Researcher: How can an antibody grip a surface where lysines and glutamates crowd around small nonpolar patches? Burying those charges costs them their water. The site belongs to a predicted bacterial transcriptional regulator.

Target: MAASYKKLFKLLIDREMKSKELAAKAGISPATLAKMKKDGATVSSDVLVKICTALGCTMDDIVEIVPSENGSRI

Starting antibody Fv: VH: QITLKESGPTLVKPTQTLTLTCTFSGFSLSDDLVEVSWIRQPPGKALEWLASIFFNDYKGNNPSLKSRLTVTKDTSKNQVVLTMTNMDPVDTATYYCARFSLVMKPGEDSDIWGQGTLVTVSS VL: DIQMTQSPSSLSTSVGDRVTITCRASQDVFLDFAWYQQKPGKAPKLLIYAASRLASGVASRFSGSGSGTDFTFTISSLQPEDVATYFCQQDFTEKTTFGQGTKLEIK

This is the structural model for those sequences.
């Protein structure tokens, strides 16, 4: 099982918000946000709090748990 | 009205350090949601991003050049300074500073470039 | 690193013709994508931001479309002043990258 942040990037499209705008408002690096594009990205809970605070949303709005490549066979 | 202007040496010898200054007006690199970037263009070639500095002091450097680049800002002088070490003839290019808006719906002054300065690296 | 590949590298056509330039990103850049115009000896000028939105003061004959990895830039009716090099750009990642450019000329 792995964390997927695809919901986050779909939310940015809906909000008409650049990735760099979110990074700036949340006080996180653009590199950290870019890594989150791939499933299974390692991010601290502090980063998730900063993103949700900047967007005025919950973690359920930006993350879901998906089967990982190796774990999906169970 | 937003303006940016690059200044510094136009001729540099191999191995020397290049220091370029971007002097800007018409925006705040502390209050506005913007970044100031250094971008170069070798004659007849594609644009290459070098480094950026953001309103909130975040900095980014092109990873292929990271050890050679330093970017700083002085908000009291409305300046951003690029330092690039160990210059080589392949670094001959026009160097631009530019202001980019971080918001998707920019106003009339969203992305503004300086006129550029040609830096030639030769013996 | 995200590579930006433009096609064609050069184009020669007539005033009044429809011009189409494509750009492919090696990874999904969503809508963090722009088109620039550059005339000889001048700095780049933003034409299209967010893949499809006209920048302020840009003529309506210019348009952009696409999202993700495949993007298209169109001039609906080429004018003499449109002779320039056109670049795509992604700014989704920290390392902003540009296409190699398309040189547009009039026959």
């Amino acid at each position: 099982m792995a964390a997927s942040y695809k919901k986050l990037f779909k939310l940015l499209i809906d909000r008409e918000m650049k990735s760099k705008e979110l990074a700036a408002k949340a006080g996180i690096s653009p590199a950290t946000l870019a890594k989150m594009k791939k499933d299974g990205a390692t991010v601290s809970s502090d980063v998730l709090v900063k993103i949700c605070t900047a967007l005025g949303c919950t973690m359920d709005d930006i993350v879901e748990i998906v089967p990982s490549e190796n774990g999906s066979r169970i | 009205q937003i303006t940016l202007k690059e200044s510094g040496p136009t001729l540099v010898k191999p191995t020397q350090t290049l220091t370029l200054t971007c002097t800007f007006s018409g925006f705040s690199l502390s209050d506005d949601l913007v970044e100031v970037s250094w971008i170069r263009q070798p004659p007849g070639k594609a644009l290459e991003w070098l480094a950026s500095i953001f309103f909130n002091d975040y900095k980014g450097n092109n990873p292929s050049l990271k050890s050679r680049l330093t970017v700083t800002k002085d908000t009291s002088k409305n300046q951003v300074v690029l330092t690039m070490t160990n210059m080589d003839p392949v670094d001959t290019a026009t160097y631009y500073c530019a202001r980019f808006s971080l918001v998707m719906k920019p106003g009339e002054d969203s992305d503004i470039w300086g006129q550029g300065t040609l830096v030639t690296v030769s013996s | 690193d995200i590579q930006m590949t433009q096609s064609p590298s050069s184009l020669s056509t007539s005033v009044g013709d429809r011009v189409t330039i494509t750009c492919r990103a090696s990874q999904d850049v969503f809508l963090d994508f722009a088109w620039y115009q550059q005339k000889p000896g001048k700095a780049p000028k933003l034409l299209i931001y967010a893949a499809s939105r006209l920048a302020s003061g840009v003529a309506s004959r210019f348009s952009g479309s696409g999202s993700g990895t495949d993007f298209t830039f169109t001039i609906s009716s080429l004018q003499p002043e449109d002779v320039a090099t056109y670049f795509c750009q992604q700014d989704f990642t920290e390392k902003t990258t540009f296409g190699q450019g398309t040189k547009l000329e009039i026959k």

Modeller: All structures and binding changes here are computed, not measured. HC and LC mark the binder's heavy and light chains, each numbered sequentially; unprefixed residues are the target's. Each candidate is compared with the parent, the best design so far.

Researcher: What happens with LC p.Arg53Glu and LC p.Phe92Trp?

Modeller: They are expected to reduce affinity sharply. In the parent, LC Arg53 in CDR-L2 forms a salt bridge with Glu16, and LC Phe92 in CDR-L3 rests against Phe9, Ser19 and Lys37. The candidate cannot be placed reliably, though repulsion from Glu16 is plausible.

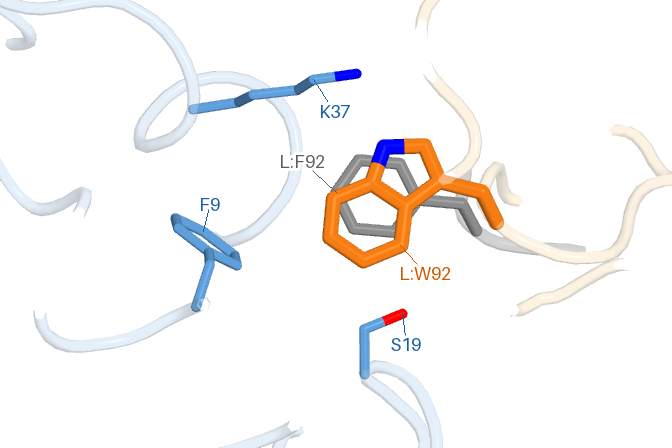
LC p.Phe92Trp beside Phe9, Ser19 and Lys37, with the old side chain gray, the new orange and target residues blue. The close-ups each come from a single predicted structure, whose polar contacts are dashed; the text follows the consensus of the predictions, so the two can differ.

Researcher: And HC p.Leu33Met with HC p.Met104Arg?

Modeller: This pair is expected to enhance affinity and is carried forward. In CDR-H3, HC Arg104 trades methionine's packing against Glu16, Met17 and Lys18 for a hydrogen bond to the Glu16 backbone. Arginine suits exposed carbonyls, but HC Met33 in CDR-H1, though only grazing Ala24, may also contribute.

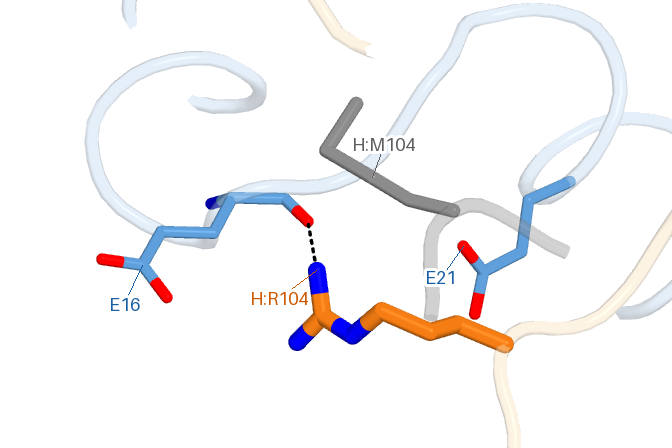
HC p.Met104Arg near Glu16 and Glu21, with the old binder overlaid on the new pose.

Researcher: What about HC p.Tyr58Arg, LC p.Asp32Gln and LC p.Phe92Leu?

Modeller: Expected affinity falls steeply, and no dependable pose emerges. The mutations replace aromatic rings, including HC Tyr58 in CDR-H2 against Ile28, Ser29 and Pro30, and alter the CDR-L1 aspartate that hydrogen-bonds to Ser19. Their effects cannot be separated.

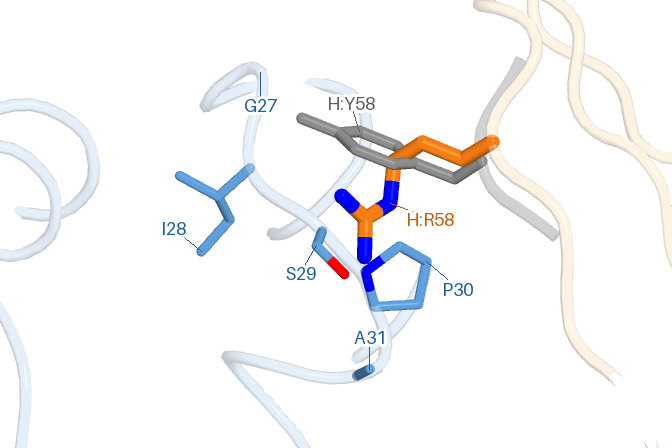
HC p.Tyr58Arg near Ile28, Ser29 and Pro30, overlaid on the parent's pose.

Researcher: HC p.Tyr58Met, HC p.Leu102His and LC p.Asp32His?

Modeller: A large reduction in affinity is expected. The same tyrosine and aspartate go, along with HC Leu102, which lies against Lys20 and Ala24. Polar histidine may suit that surface poorly, but the geometry is uncertain.

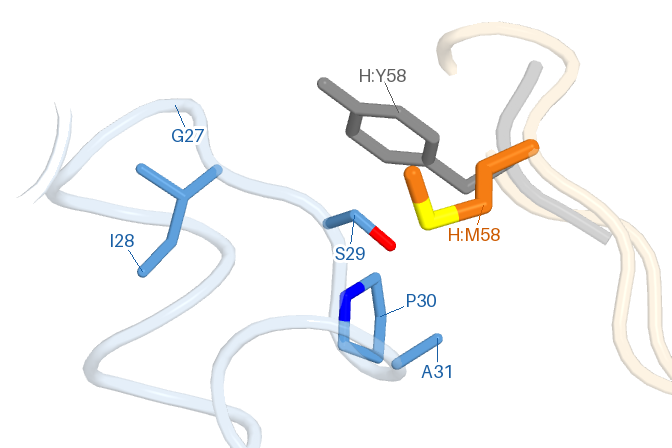
HC p.Tyr58Met near Ile28, Ser29 and Pro30, overlaid on the parent's pose.

Researcher: How do HC p.Phe54Tyr, HC p.Val103Leu and LC p.Thr96Asp fare?

Modeller: They are expected to enhance affinity, making this the parent. LC Asp96 in CDR-L3 forms a salt bridge with Lys20, which threonine hardly reaches. HC Leu103 lies against Glu21 rather than Lys25, and HC Tyr54 keeps the Pro30 contact. Charge pairing is a likely explanation, though not isolated.

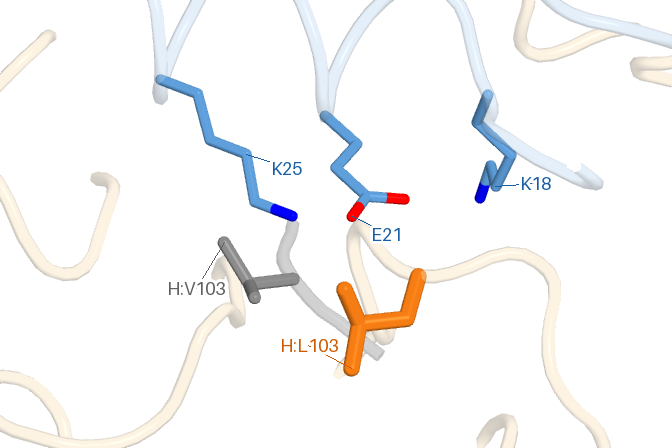
HC p.Val103Leu beside Lys18, Glu21 and Lys25.

Researcher: And LC p.Gln27Tyr with LC p.Asp91Gln?

Modeller: These are expected to reduce affinity greatly. LC Tyr27 adds packing against Lys37 and Lys38, but LC Gln91 offers Lys18 only a hydrogen bond in place of a salt bridge. The lost charge may outweigh the added surface.

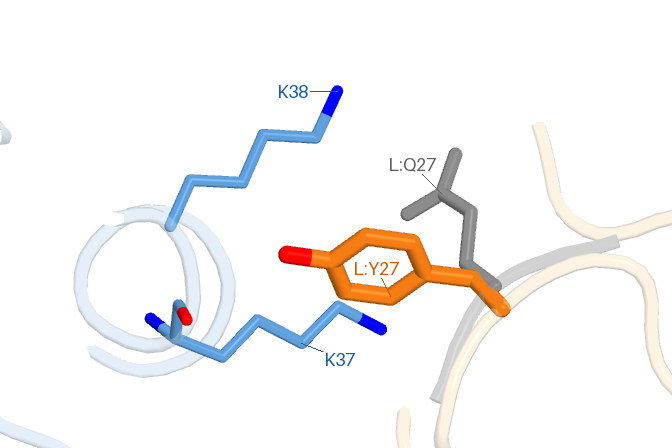
LC p.Gln27Tyr beside Lys37 and Lys38.

Researcher: What of HC p.Arg104Asp, LC p.Asp32Trp and LC p.Glu94Trp?

Modeller: Much lower affinity is predicted, without a trustworthy pose. An acid replaces the arginine touching Glu16 and bonding to the Met17 backbone, while tryptophan replaces Ser19's small polar partner. Repulsion and crowding are both possible.

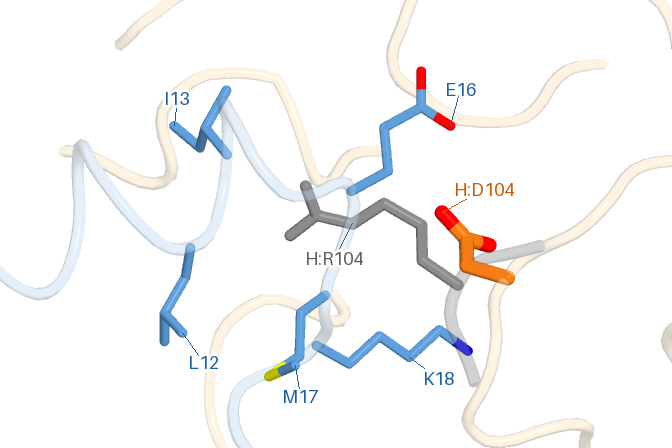
HC p.Arg104Asp beside Glu16, Met17 and Lys18.

Researcher: LC p.Asp32Tyr and LC p.Glu94Asp?

Modeller: Together they are expected to reduce affinity substantially. LC Tyr32 reaches Ile13 but gives up the Ser19 hydrogen bonds, and its CDR-L1 neighbours release Lys37. The new contact between LC Asp94 and Ala34 apparently cannot compensate.

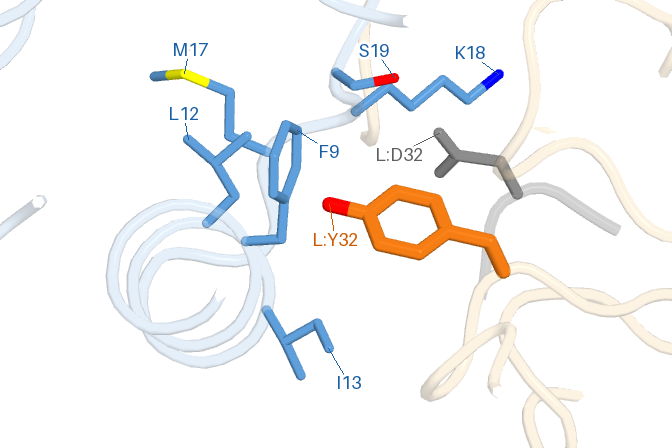
LC p.Asp32Tyr beside Ile13, Lys18 and Ser19.

Researcher: How about HC p.Arg104Lys with LC p.Glu94Phe?

Modeller: Predicted affinity drops sharply. LC Phe94 settles against Pro30 and Ala31, but HC Lys104 loses arginine's hold on Glu16, Met17 and Lys18 and merely brushes Glu21. Positive charge alone seems insufficient for that target loop.

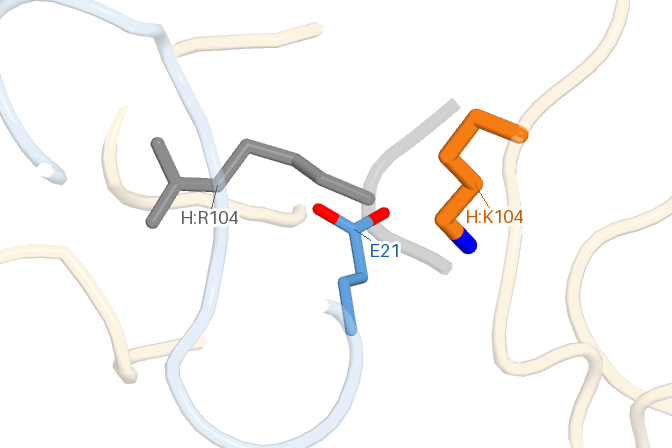
HC p.Arg104Lys near Glu21, with the old binder overlaid on the new pose.

Researcher: And HC p.Leu103Lys with LC p.Phe92Ile?

Modeller: Affinity is expected to stay about level, so the parent remains. HC Lys103 still lies against Glu21. LC Ile92 retains Lys37 but loses Phe9, Ser19 and Ala34, perhaps offset by a new backbone hydrogen bond between HC Leu102 and Glu21.

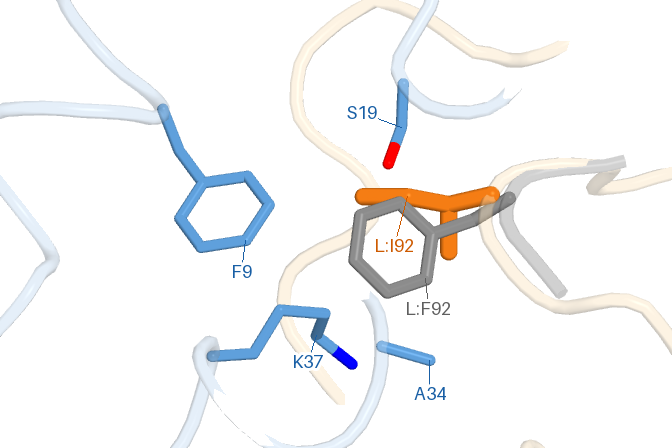
LC p.Phe92Ile beside Phe9, Ser19, Ala34 and Lys37.

Researcher: What follows from HC p.Met33Asp, HC p.Tyr54Trp and LC p.Phe92Ala?

Modeller: Little change in affinity is expected, and none is kept. HC Asp33 loses Lys25, and LC Ala92 makes only a backbone hydrogen bond to Lys37. However, the pose shifts: HC Trp54 spreads across Lys20, Ala23, Ala24 and Pro30, and LC Asp32 pairs with Lys37. Gains and losses may cancel.

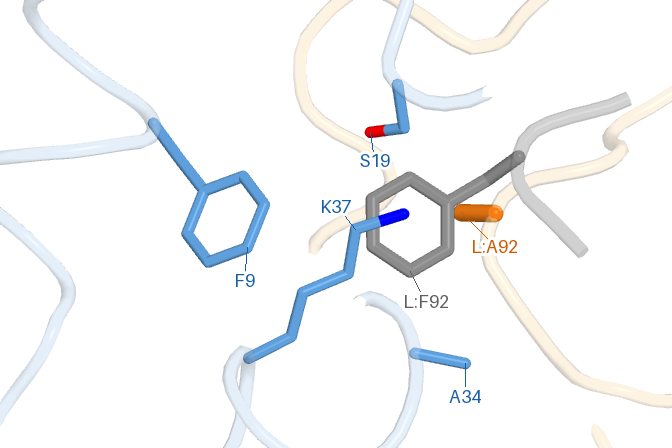
LC p.Phe92Ala beside Phe9, Ser19, Ala34 and Lys37.

Researcher: HC p.Tyr54Glu and HC p.Asn56Ile?

Modeller: This CDR-H2 pair is expected to reduce affinity severely, leaving the pose unresolved. HC Asn56 only skims Ala24, so the likelier cause is exchanging the ring against nonpolar Pro30 for a carboxylate.

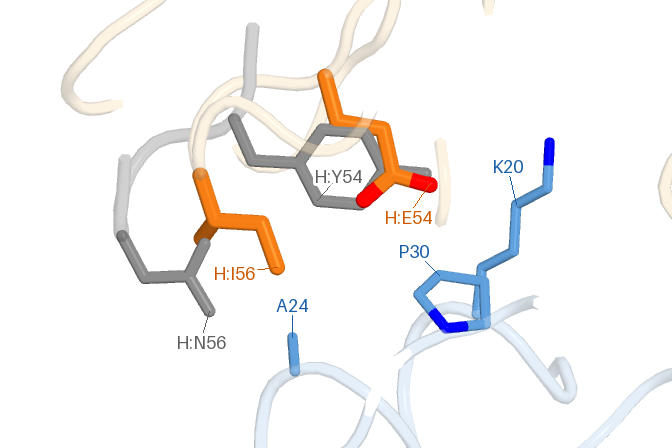
HC p.Tyr54Glu and HC p.Asn56Ile beside Lys20, Ala24 and Pro30.

Researcher: What about LC p.Glu94Asp with LC p.Lys95Ser?

Modeller: Enhanced affinity is expected, and both are carried forward. The contacts do not explain it: LC Asp94 grazes Lys20, Pro30 and Ala31 as glutamate does, neither residue at LC 95 engages steadily, and some hydrogen bonding to Ser19 disappears. Removing a positive charge might help against this lysine-rich site.

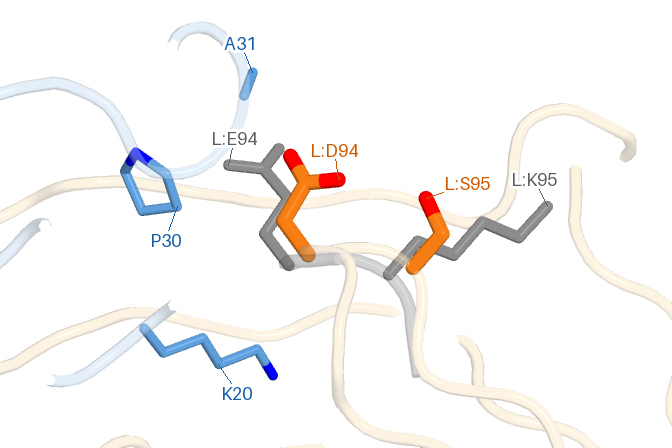
LC p.Glu94Asp and LC p.Lys95Ser with Lys20, Pro30 and Ala31.

Researcher: And HC p.Leu102His, HC p.Leu103Tyr and LC p.Asp94Glu?

Modeller: They are expected to reduce affinity greatly. HC His102 still touches Lys20 but loses the backbone hydrogen bond with Glu21, which HC Tyr103 scarcely reaches. HC Ser101 also releases Lys18, suggesting that CDR-H3 sits less well, although the reversal at LC 94 may contribute.

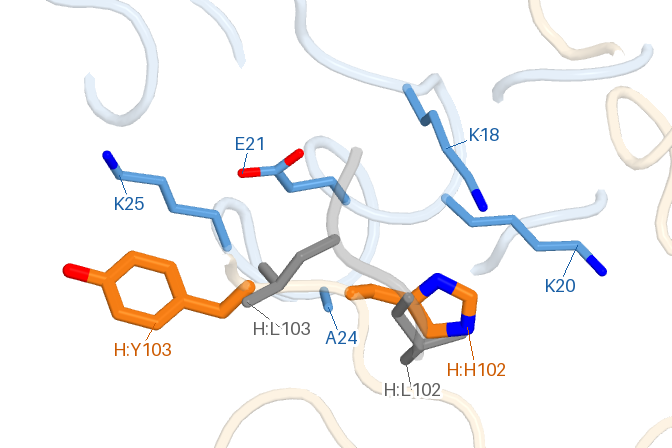
HC p.Leu102His and HC p.Leu103Tyr beside Lys18, Lys20 and Glu21.

Researcher: HC p.Leu102Ser with LC p.Leu31Phe?

Modeller: Far weaker binding is predicted, with no reliable placement. Serine probably cannot match leucine's cover of the Lys20 hydrocarbon chain, while phenylalanine adds bulk where LC Leu31 just brushes Ile13. Either could matter.

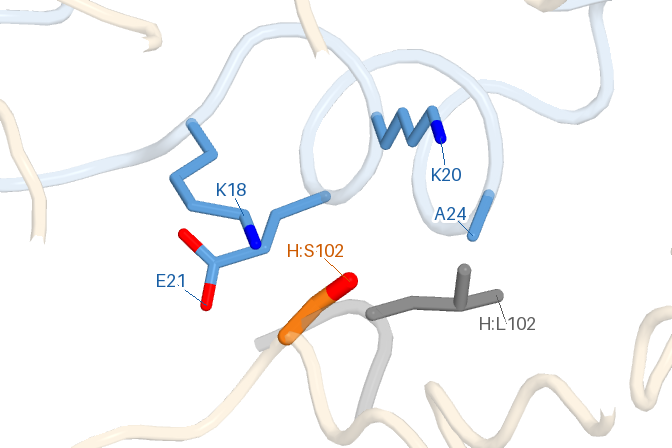
HC p.Leu102Ser beside Lys20, Glu21 and Ala24.

Researcher: How do HC p.Leu103Thr and HC p.Asp111Tyr compare?

Modeller: Expected affinity is essentially unchanged, and the parent stays. HC Thr103 preserves the Glu21 contact. HC Tyr111 gains a hydrogen bond to Lys18, possibly balancing HC Arg104's loss of Met17.

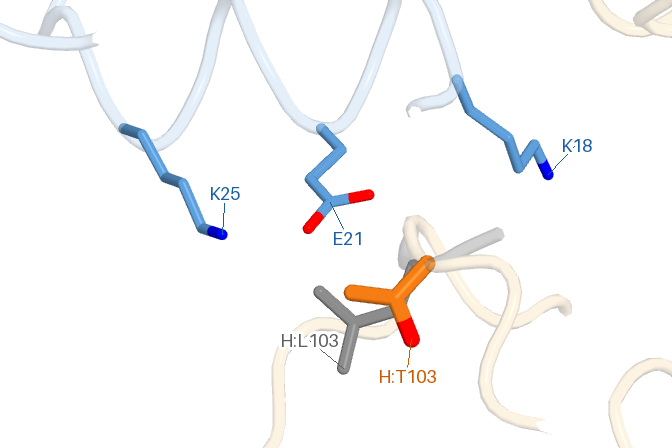
HC p.Leu103Thr beside Lys18, Glu21 and Lys25.

Researcher: And HC p.Tyr54Phe with LC p.Asp32Thr?

Modeller: The pair is expected to reduce affinity sharply, and its pose is uncertain. HC Phe54 meets Pro30 in earlier designs, so suspicion falls on losing LC Asp32, which touches Lys18 and bonds to the Ser19 backbone.

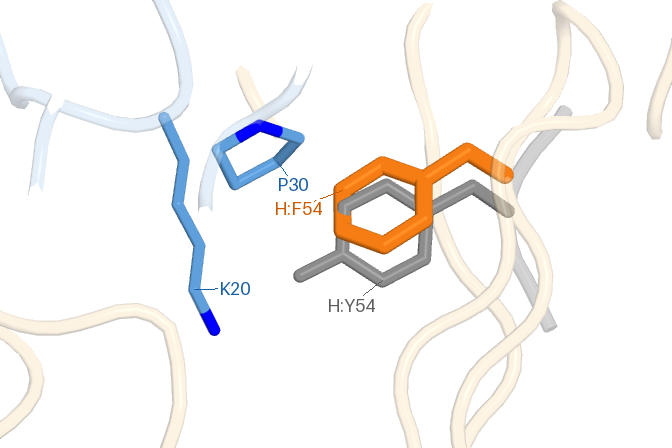
HC p.Tyr54Phe beside Lys20 and Pro30.

Researcher: What about HC p.Ser101Ile and LC p.Asp91Gln?

Modeller: A large loss of affinity is expected. HC Ile101 loses the backbone hydrogen bond to Lys18, and LC Gln91 again trades that lysine's salt bridge for a hydrogen bond. Neighbouring CDR-H3 contacts also loosen, suggesting that Lys18 is an anchor.

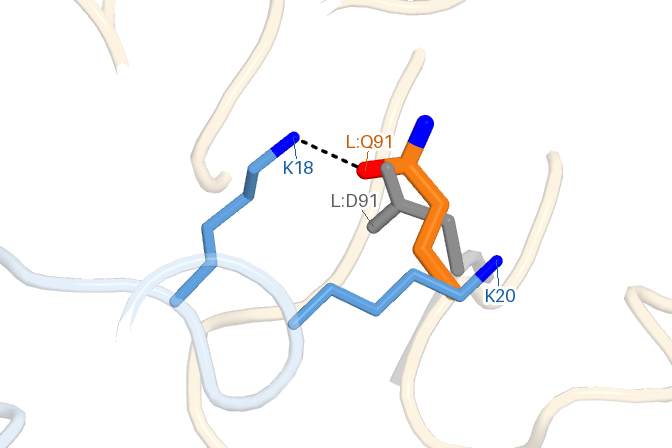
LC p.Asp91Gln beside Lys18 and Lys20.

Researcher: Which design comes out best?

Modeller: The one carrying HC p.Leu33Met, p.Phe54Tyr, p.Val103Leu and p.Met104Arg, with LC p.Glu94Asp, p.Lys95Ser and p.Thr96Asp. Together these are expected to enhance affinity greatly over the start, with a confidently modelled interface.

Final design: VH: QITLKESGPTLVKPTQTLTLTCTFSGFSLSDDMVEVSWIRQPPGKALEWLASIYFNDYKGNNPSLKSRLTVTKDTSKNQVVLTMTNMDPVDTATYYCARFSLLRKPGEDSDIWGQGTLVTVSS VL: DIQMTQSPSSLSTSVGDRVTITCRASQDVFLDFAWYQQKPGKAPKLLIYAASRLASGVASRFSGSGSGTDFTFTISSLQPEDVATYFCQQDFTDSDTFGQGTKLEIK

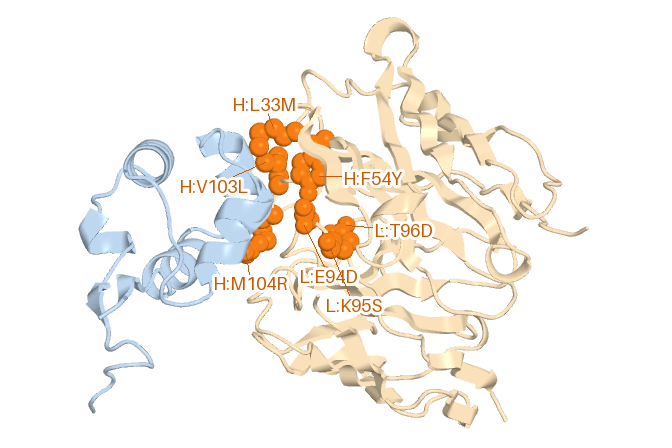
The final complex, with the target pale blue, the binder pale orange and mutated side chains as orange spheres.

Researcher: So what does this target want from a binder?

Modeller: The predictions favor carboxylates facing its lysines: LC Asp91 for Lys18, and HC Glu35 and LC Asp96 for Lys20. They also favor LC Asp32 beside Ser19, HC Arg104 along the Glu16 to Lys18 loop, and backbone hydrogen bonds from HC Ser101 and nonpolar HC Leu102. Aromatic rings cover the nonpolar patches: HC Tyr54 and HC Tyr58 at Pro30, and LC Phe30 at Phe9 and Ile13. HC 103 and LC 92 appear more tolerant.

Since the mutations come in groups, individual preferences remain inferences. Still, the predictions argue against neutralizing LC Asp32 or LC Asp91, making HC 102 polar, or placing acids against Glu16 or at HC 54.